The starting design is a nanobody that sits against a mostly helical patch of a bacterial DUF4065 domain-containing protein, with CDR2 on the helices and CDR3 running beside the target's C-terminal end. The structures and binding outcomes here are all computed predictions, with no measured affinities behind them.

Target sequence: MASVFDVSNYILQLSNSIDSNERDLISNLKLQKLLYYCYGFSLVLLKKKLFNDDKIKAWPLGPVCPKVYNKYKKYESNPIPIEDIINSKLKLSGKEKELINEVYSIYGQFSAWKLKDMTHQESPWKNTKRNYAISDEEMKNFFITRLQ

Starting nanobody: QVQLQESGGGLVQAGGSLRLSCAASERIDNFRVIGWFRQGPGKEREFAAAIVIKFDSTYYADSVKGRFTISRDNDKNTVYLQMNSLKPDDTAVYYCAAKAYGNLGGLDLREKYDYWGQGTQVTVSS

A model of the two together, with the target as the first chain:
């Protein structure tokens, strides 16, 4: 089972691997939304939790992994610097990497604010009291509909 | 040009089993999704089962869940539909379909599939 930090670092590596366009790096807010979509799809595509060392909470600006948020909050709304992206081998399986790649290809094109708006219209966030953890059941019920 | 060829259809008594094969002219890993659809007498073509290739994730229509199993054999470039506990209502032409392009949404929507086989008849007698 992957760590939420391995998943986070892989997402950040993907954002850095796009062409020589340096301004494609992502903010803490966008990272949180991509983590949420990766986790939700892992429940329906891999039939397992992607990580379990953090929770996904229904914060006012959408789903957030608090441990990852706290790691990167020092950058506020700015992109997470390249220097913080780990280049070492991550503990991710081939199928986990493929899942993250697929999610990034679909959702990575949207701004952090667009992703926040999207999560606000989706049942997992809507059906969870603010600041509470979003249940795996809520996520499964929603994300299966994204495959149909 | 991708070609899909179904085989294994035929006549079977209710309660029986049948395995359909879908042979692809390319490697299975070149596709995003391979699915089975069926068209019964006087009915629209409807979704039966799909496999998302990259993840080995399987999905079934409610009418066949628990009775049908989709699987693949990469070495033979073939996807199978194992059909158990067959009922007269399962009588249909069964079509193999493949999705090579686009995102994974709409697994049960025939218009999302890029390639189709010619179909194989399955007839379940009472």
């Amino acid at each position: 089972m992957a760590s939420v930090f391995d998943v986070s670092n892989y997402i950040l590596q993907l954002s850095n691997s796009i062409d020589s366009n340096e301004r494609d790096l992502i903010s803490n807010l966008k990272l949180q939304k991509l983590l949420y979509y990766c986790y939700g799809f892992s429940l329906v595509l891999l039939k397992k939790k992607l990580f379990n060392d953090d929770k996904i909470k229904a914060w006012p600006l959408g789903p957030v992994c608090p441990k990852v948020y706290n790691k990167y909050k020092k950058y506020e709304s700015n992109p997470i610097p390249i220097e913080d992206i780990i280049n070492s081998k991550l503990k991710l399986s081939g199928k986990e990497k493929e899942l993250i790649n697929e999610v990034y290809s679909i959702y990575g094109q949207f701004s952090a604010w667009k992703l926040k708006d999207m999560t606000h219209q989706e049942s997992p966030w809507k059906n969870t009291k603010r600041n509470y953890a979003i249940s795996d059941e809520e996520m499964k019920n929603f994300f299966i509909t994204r495959l149909q | 040009q991708v070609q899909l060829q179904e085989s294994g259809g035929g006549l079977v008594q209710a309660g029986g089993s049948l395995r359909l094969s879908c042979a692809a002219s390319e490697r299975i890993d070149n596709f995003r999704v391979i699915g089975w659809f069926r068209q019964g007498p006087g009915k629209e073509r409807e979704f039966a089962a799909a496999i998302v290739i990259k993840f080995d994730s399987t999905y079934y229509a409610d009418s066949v869940k628990g009775r049908f199993t989709i699987s693949r054999d990469n070495d033979k470039n073939t996807v199978y539909l194992q059909m158990n506990s067959l009922k007269p209502d399962d009588t249909a032409v069964y079509y193999c379909a493949a999705k090579a392009y686009g995102n994974l949404g709409g697994l049960d929507l025939r218009e999302k599939y890029d390639y189709w086989g010619q179909g194989t008849q399955v007839t379940v007698s009472s």

Residues are numbered sequentially along each chain, not by an antibody scheme. In CDR2, Phe55 lies against the target's Leu45, Leu46, Glu98 and Leu99. The binder's Ser57 and Tyr59 hydrogen-bond to the backbone of target Leu45 and Val44 respectively, and Tyr59 also rests on Ile144 and Leu147. Lys54 forms salt bridges with target Glu98 and Glu102, and Arg32 of CDR1 pairs with Glu102 too. In CDR3, Asn103 meets target Ile106, while Gly106 and Leu107 make main-chain hydrogen bonds with target Leu147. Each round makes a substitution in the template, the best design so far.

Round 1 tries L109P, and the variant ranks lower than the starting design. Leu109 of CDR3 has no persistent contact with the target, yet with proline there the nanobody cannot be placed reliably. The contacts do not explain this, although proline restricts the backbone and may distort the loop.

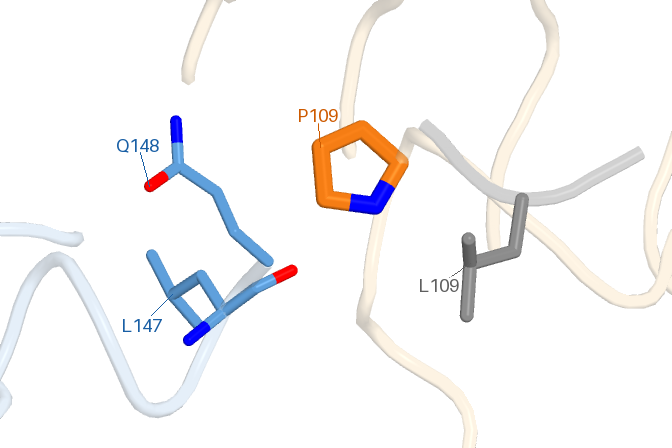
L109P laid onto the template's pose, with the old side chain in gray, the new one in orange and target Leu147 and Gln148 in blue. In every panel, a dashed line is a polar contact in that particular model; the text goes by what most predictions agree on, which may be fewer bonds.

In round 2, G105S reduces predicted binding. Gly105 of CDR3 only grazes target Arg146 and Leu147, and the serine variant has no dependable pose. The loop may need a backbone shape that glycine adopts more easily, or may lack room for a side chain.

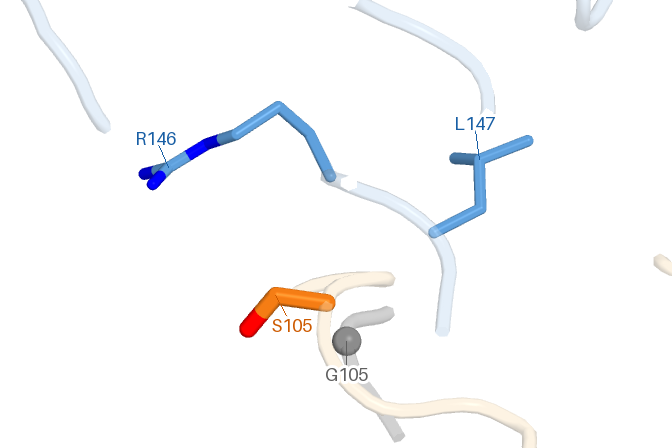
G105S beside target Arg146 and Leu147.

Round 3, F55L, gives a poorer predicted binder. The binder's Phe55 spans target Leu45, Leu46, Glu98 and Leu99, whereas the leucine variant's position on the target is uncertain. Leucine is still hydrophobic, so the patch probably depends on the size or flat shape of the ring.

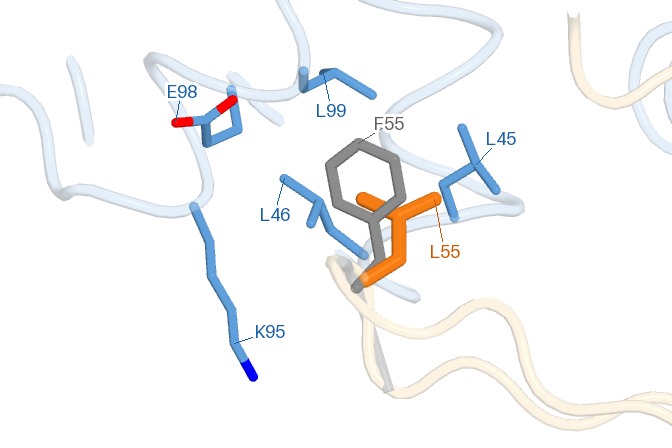
F55L laid onto the template's pose, among target Leu45, Leu46, Lys95, Glu98 and Leu99.

With N103Q in round 4, predicted binding is improved. Both asparagine and glutamine at this CDR3 position rest against target Ile106, so no new partner accounts for the gain. Glutamine keeps the neutral amide and adds a methylene group, which may fit the isoleucine more comfortably. N103Q is carried into the template.

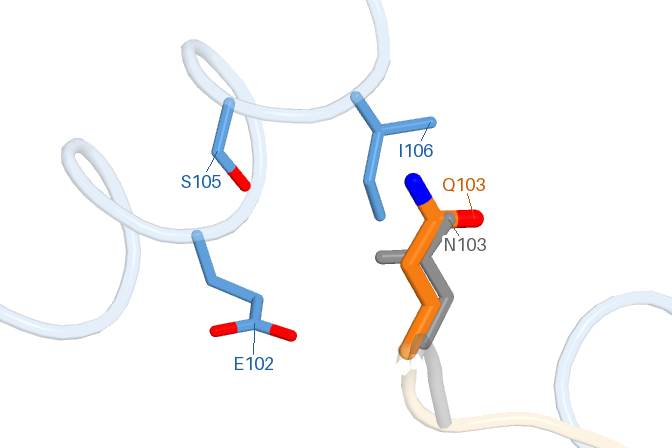
N103Q with target Glu102, Ser105 and Ile106.

Round 5 introduces D108Y, which ranks far higher than the template. Asp108 of CDR3 hardly reaches target Gln148. Tyr108 lies against that residue and hydrogen-bonds to it, including from backbone to backbone. The ring offers a broad surface for the glutamine, and removing a negative charge may also ease the approach to the end of the target chain. The template now holds N103Q and D108Y.

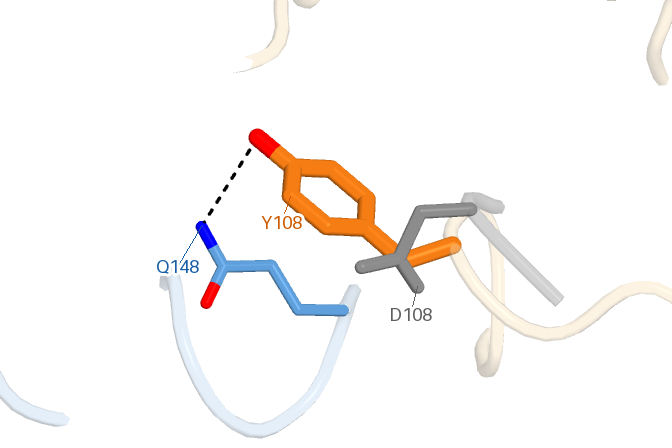
D108Y next to target Gln148.

In round 6, Q103R is predicted to be damaging. Arginine still touches target Ile106, as glutamine does, but further along CDR3 Tyr108 loses its main-chain hydrogen bond with target Gln148. The longer, charged side chain may shift the loop, and it gains no salt bridge with nearby target Glu102 in return. Gln103 stays.

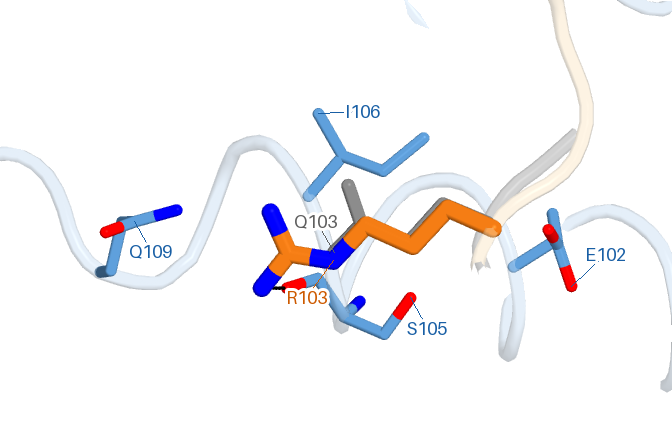
Q103R with target Glu102, Ser105, Ile106 and Gln109.

Round 7 tests L107R, and predicted binding is greatly reduced. The binder's Leu107 holds target Leu147 through both side-chain packing and a main-chain hydrogen bond. With arginine, no reliable complex emerges. A long, charged side chain is probably a poor replacement in this leucine-to-leucine contact.

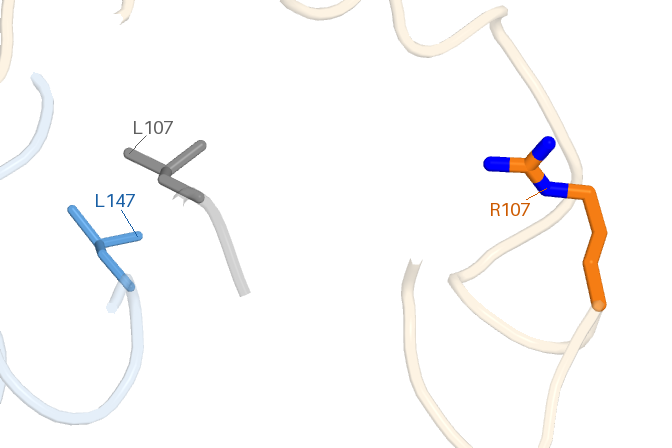
L107R laid onto the template's pose, facing target Leu147.

G106M, in round 8, ranks lower. Methionine preserves the backbone hydrogen bond that the binder's Gly106 makes with target Leu147, but the one between binder Tyr108 and target Gln148 disappears. Making room for a side chain seems to pull the neighbouring stretch of CDR3 out of line.

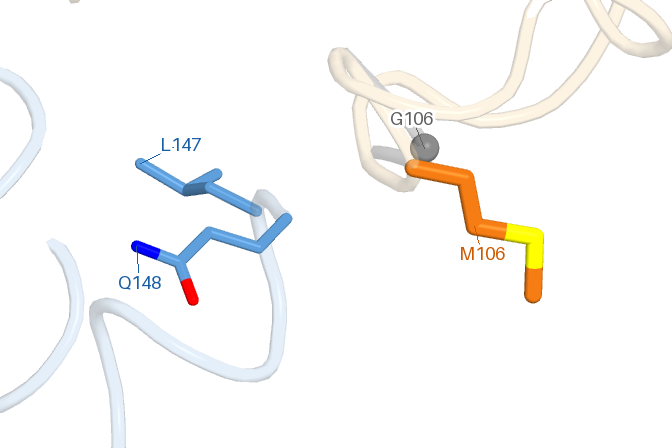
G106M beside target Leu147 and Gln148.

Round 9 makes G106N, also a poorer predicted binder than the template. The main-chain bond to target Leu147 survives, and Tyr108 again loses its backbone link to target Gln148. In CDR2, the backbone of Thr58 also lets go of target Lys47. A smaller, polar side chain thus appears to disturb the seating as well, even beyond its own loop.

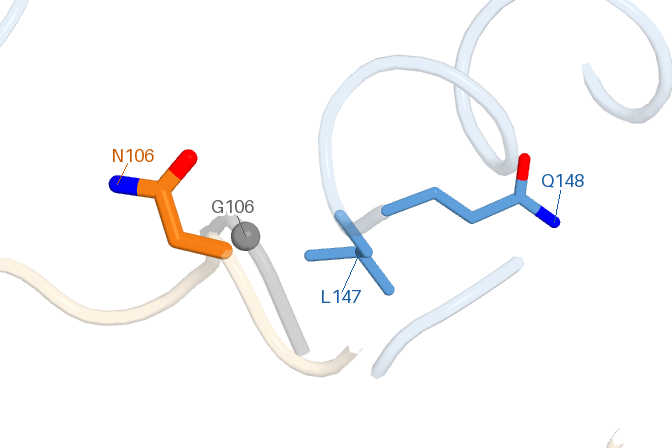
G106N beside target Leu147 and Gln148.

In round 10, L107V is predicted to be strongly damaging. The packing and backbone bond of binder Leu107 with target Leu147 give way to an uncertain pose. Valine is nonpolar but shorter, and it branches next to the backbone. Taken with the arginine result, this suggests that the site needs leucine's reach and shape as well as its hydrophobicity.

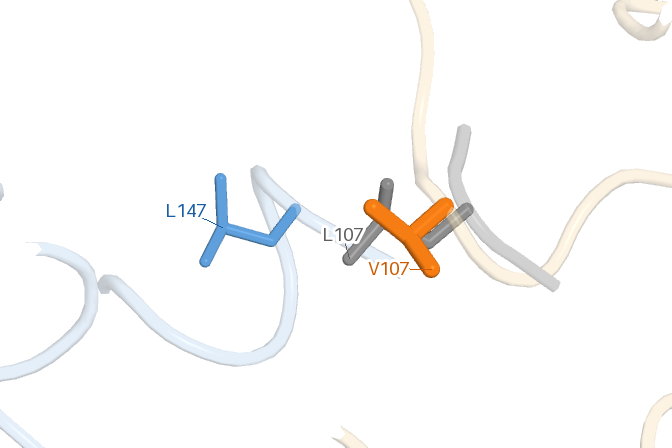
L107V laid onto the template's pose, facing target Leu147.

Round 11 tries F55M, which ranks far lower. Without the binder's ring on target Leu45, Leu46, Glu98 and Leu99, the complex is again poorly defined. Neither flexible methionine nor branched leucine stands in for phenylalanine, which points to a need for a broad, rigid face.

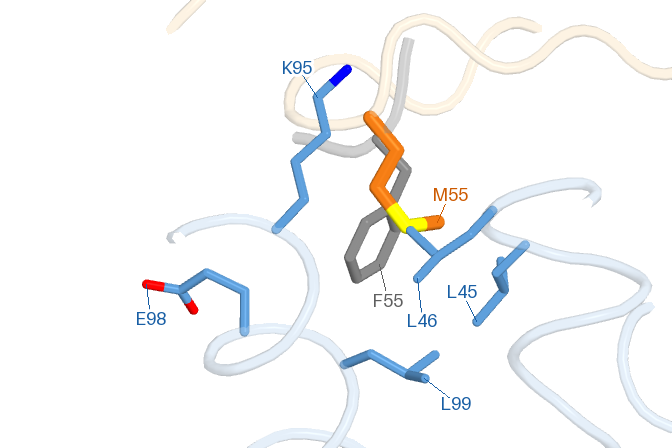
F55M laid onto the template's pose, among target Leu45, Leu46, Lys95, Glu98 and Leu99.

The round 12 substitution, G106L, yields a much poorer predicted binder. The binder's Gly106 bonds to the backbone of target Leu147, but the leucine variant has no trustworthy placement. Its branched bulk may be harder to accommodate so close to the target than methionine or asparagine.

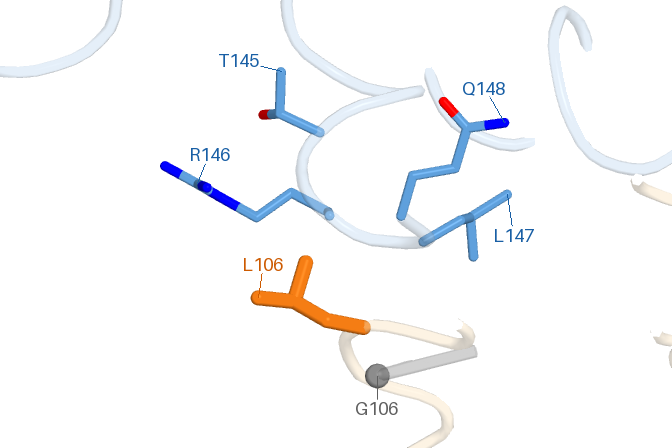
G106L with target Thr145, Arg146, Leu147 and Gln148.

Round 13 brings G106Q, and predicted binding is reduced. Glutamine keeps the main-chain bond with target Leu147, while binder Tyr108 loses its own with target Gln148. Since polar and nonpolar replacements all fall below glycine, its small size or backbone freedom is the likely advantage.

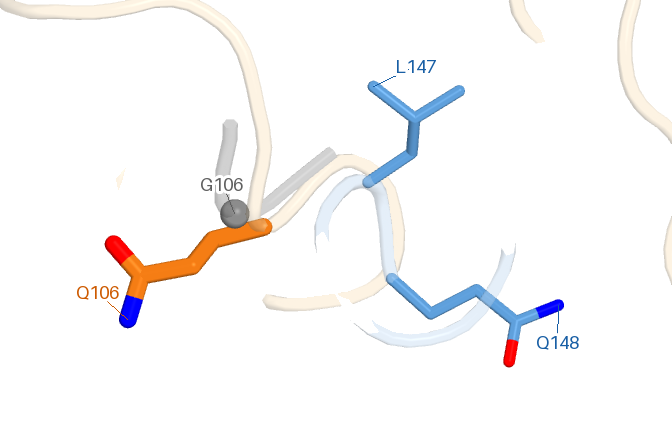
G106Q beside target Leu147 and Gln148.

In round 14, S57E ranks far below the template. Ser57 of CDR2 hydrogen-bonds to the backbone of target Leu45, and the glutamate variant cannot be positioned with confidence. Glutamate is longer and, when charged, cannot donate a hydrogen bond as a hydroxyl does, so it probably both crowds the site and forfeits that link.

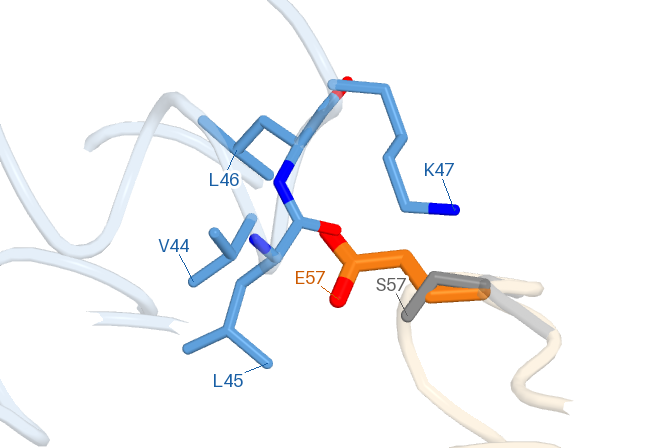
S57E laid onto the template's pose, near target Val44, Leu45, Leu46 and Lys47.

Round 15 tests Y59W, which is predicted to be advantageous. Tyr59 of CDR2 hydrogen-bonds to the backbone of target Val44 and leans on Lys47, Ile144 and Leu147. Trp59 gives up that bond and the Lys47 contact, and covers target Val44, Ile144, Leu147 and Gln148. Elsewhere, binder Ser57 now nestles against target Leu45 and binder Leu107 gains a main-chain bond with target Gln148, while binder Leu104 loses touch with Leu45. The larger ring and the adjusted fit apparently outweigh the losses, and Y59W joins the template.

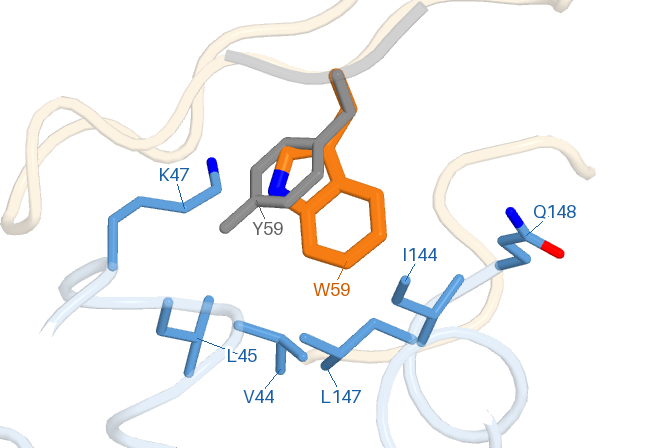
Y59W among target Val44, Leu45, Lys47, Ile144, Leu147 and Gln148.

The best design overall carries N103Q, D108Y and Y59W. It is a far better predicted binder than the starting nanobody, and its interface is modelled with confidence.

Final nanobody: QVQLQESGGGLVQAGGSLRLSCAASERIDNFRVIGWFRQGPGKEREFAAAIVIKFDSTWYADSVKGRFTISRDNDKNTVYLQMNSLKPDDTAVYYCAAKAYGQLGGLYLREKYDYWGQGTQVTVSS

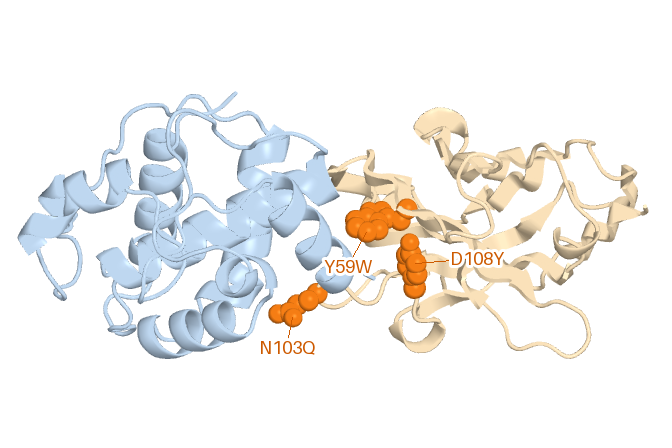
The whole final complex, with the target in pale blue, the binder in pale orange and the side chains that differ from the start as orange spheres.

The predictions favor a binder that covers this target's nonpolar surface with aromatic rings from CDR2: phenylalanine at 55 over target Leu45, Leu46 and Leu99, and tryptophan at 59 reaching from target Val44 to the C-terminal residues. Between them, position 57 suits a small hydrogen-bond donor such as serine. Salt bridges border this patch in the final model, joining binder Arg32, Lys54 and Asp56 to target Glu102, Glu98 and Lys95 respectively, though no round tests their contribution.

In CDR3, the predictions favor backbone pairing with target Leu147 and Gln148, supported by glycine at 106, leucine at 107 and tyrosine at 108, the source of the largest predicted gain. At binder position 103, glutamine is preferred over both asparagine and arginine against target Ile106. The changes to avoid are side chains at 105 or 106, proline at 109, glutamate at 57, arginine at 107, and seemingly conservative hydrophobic swaps at 55 or 107.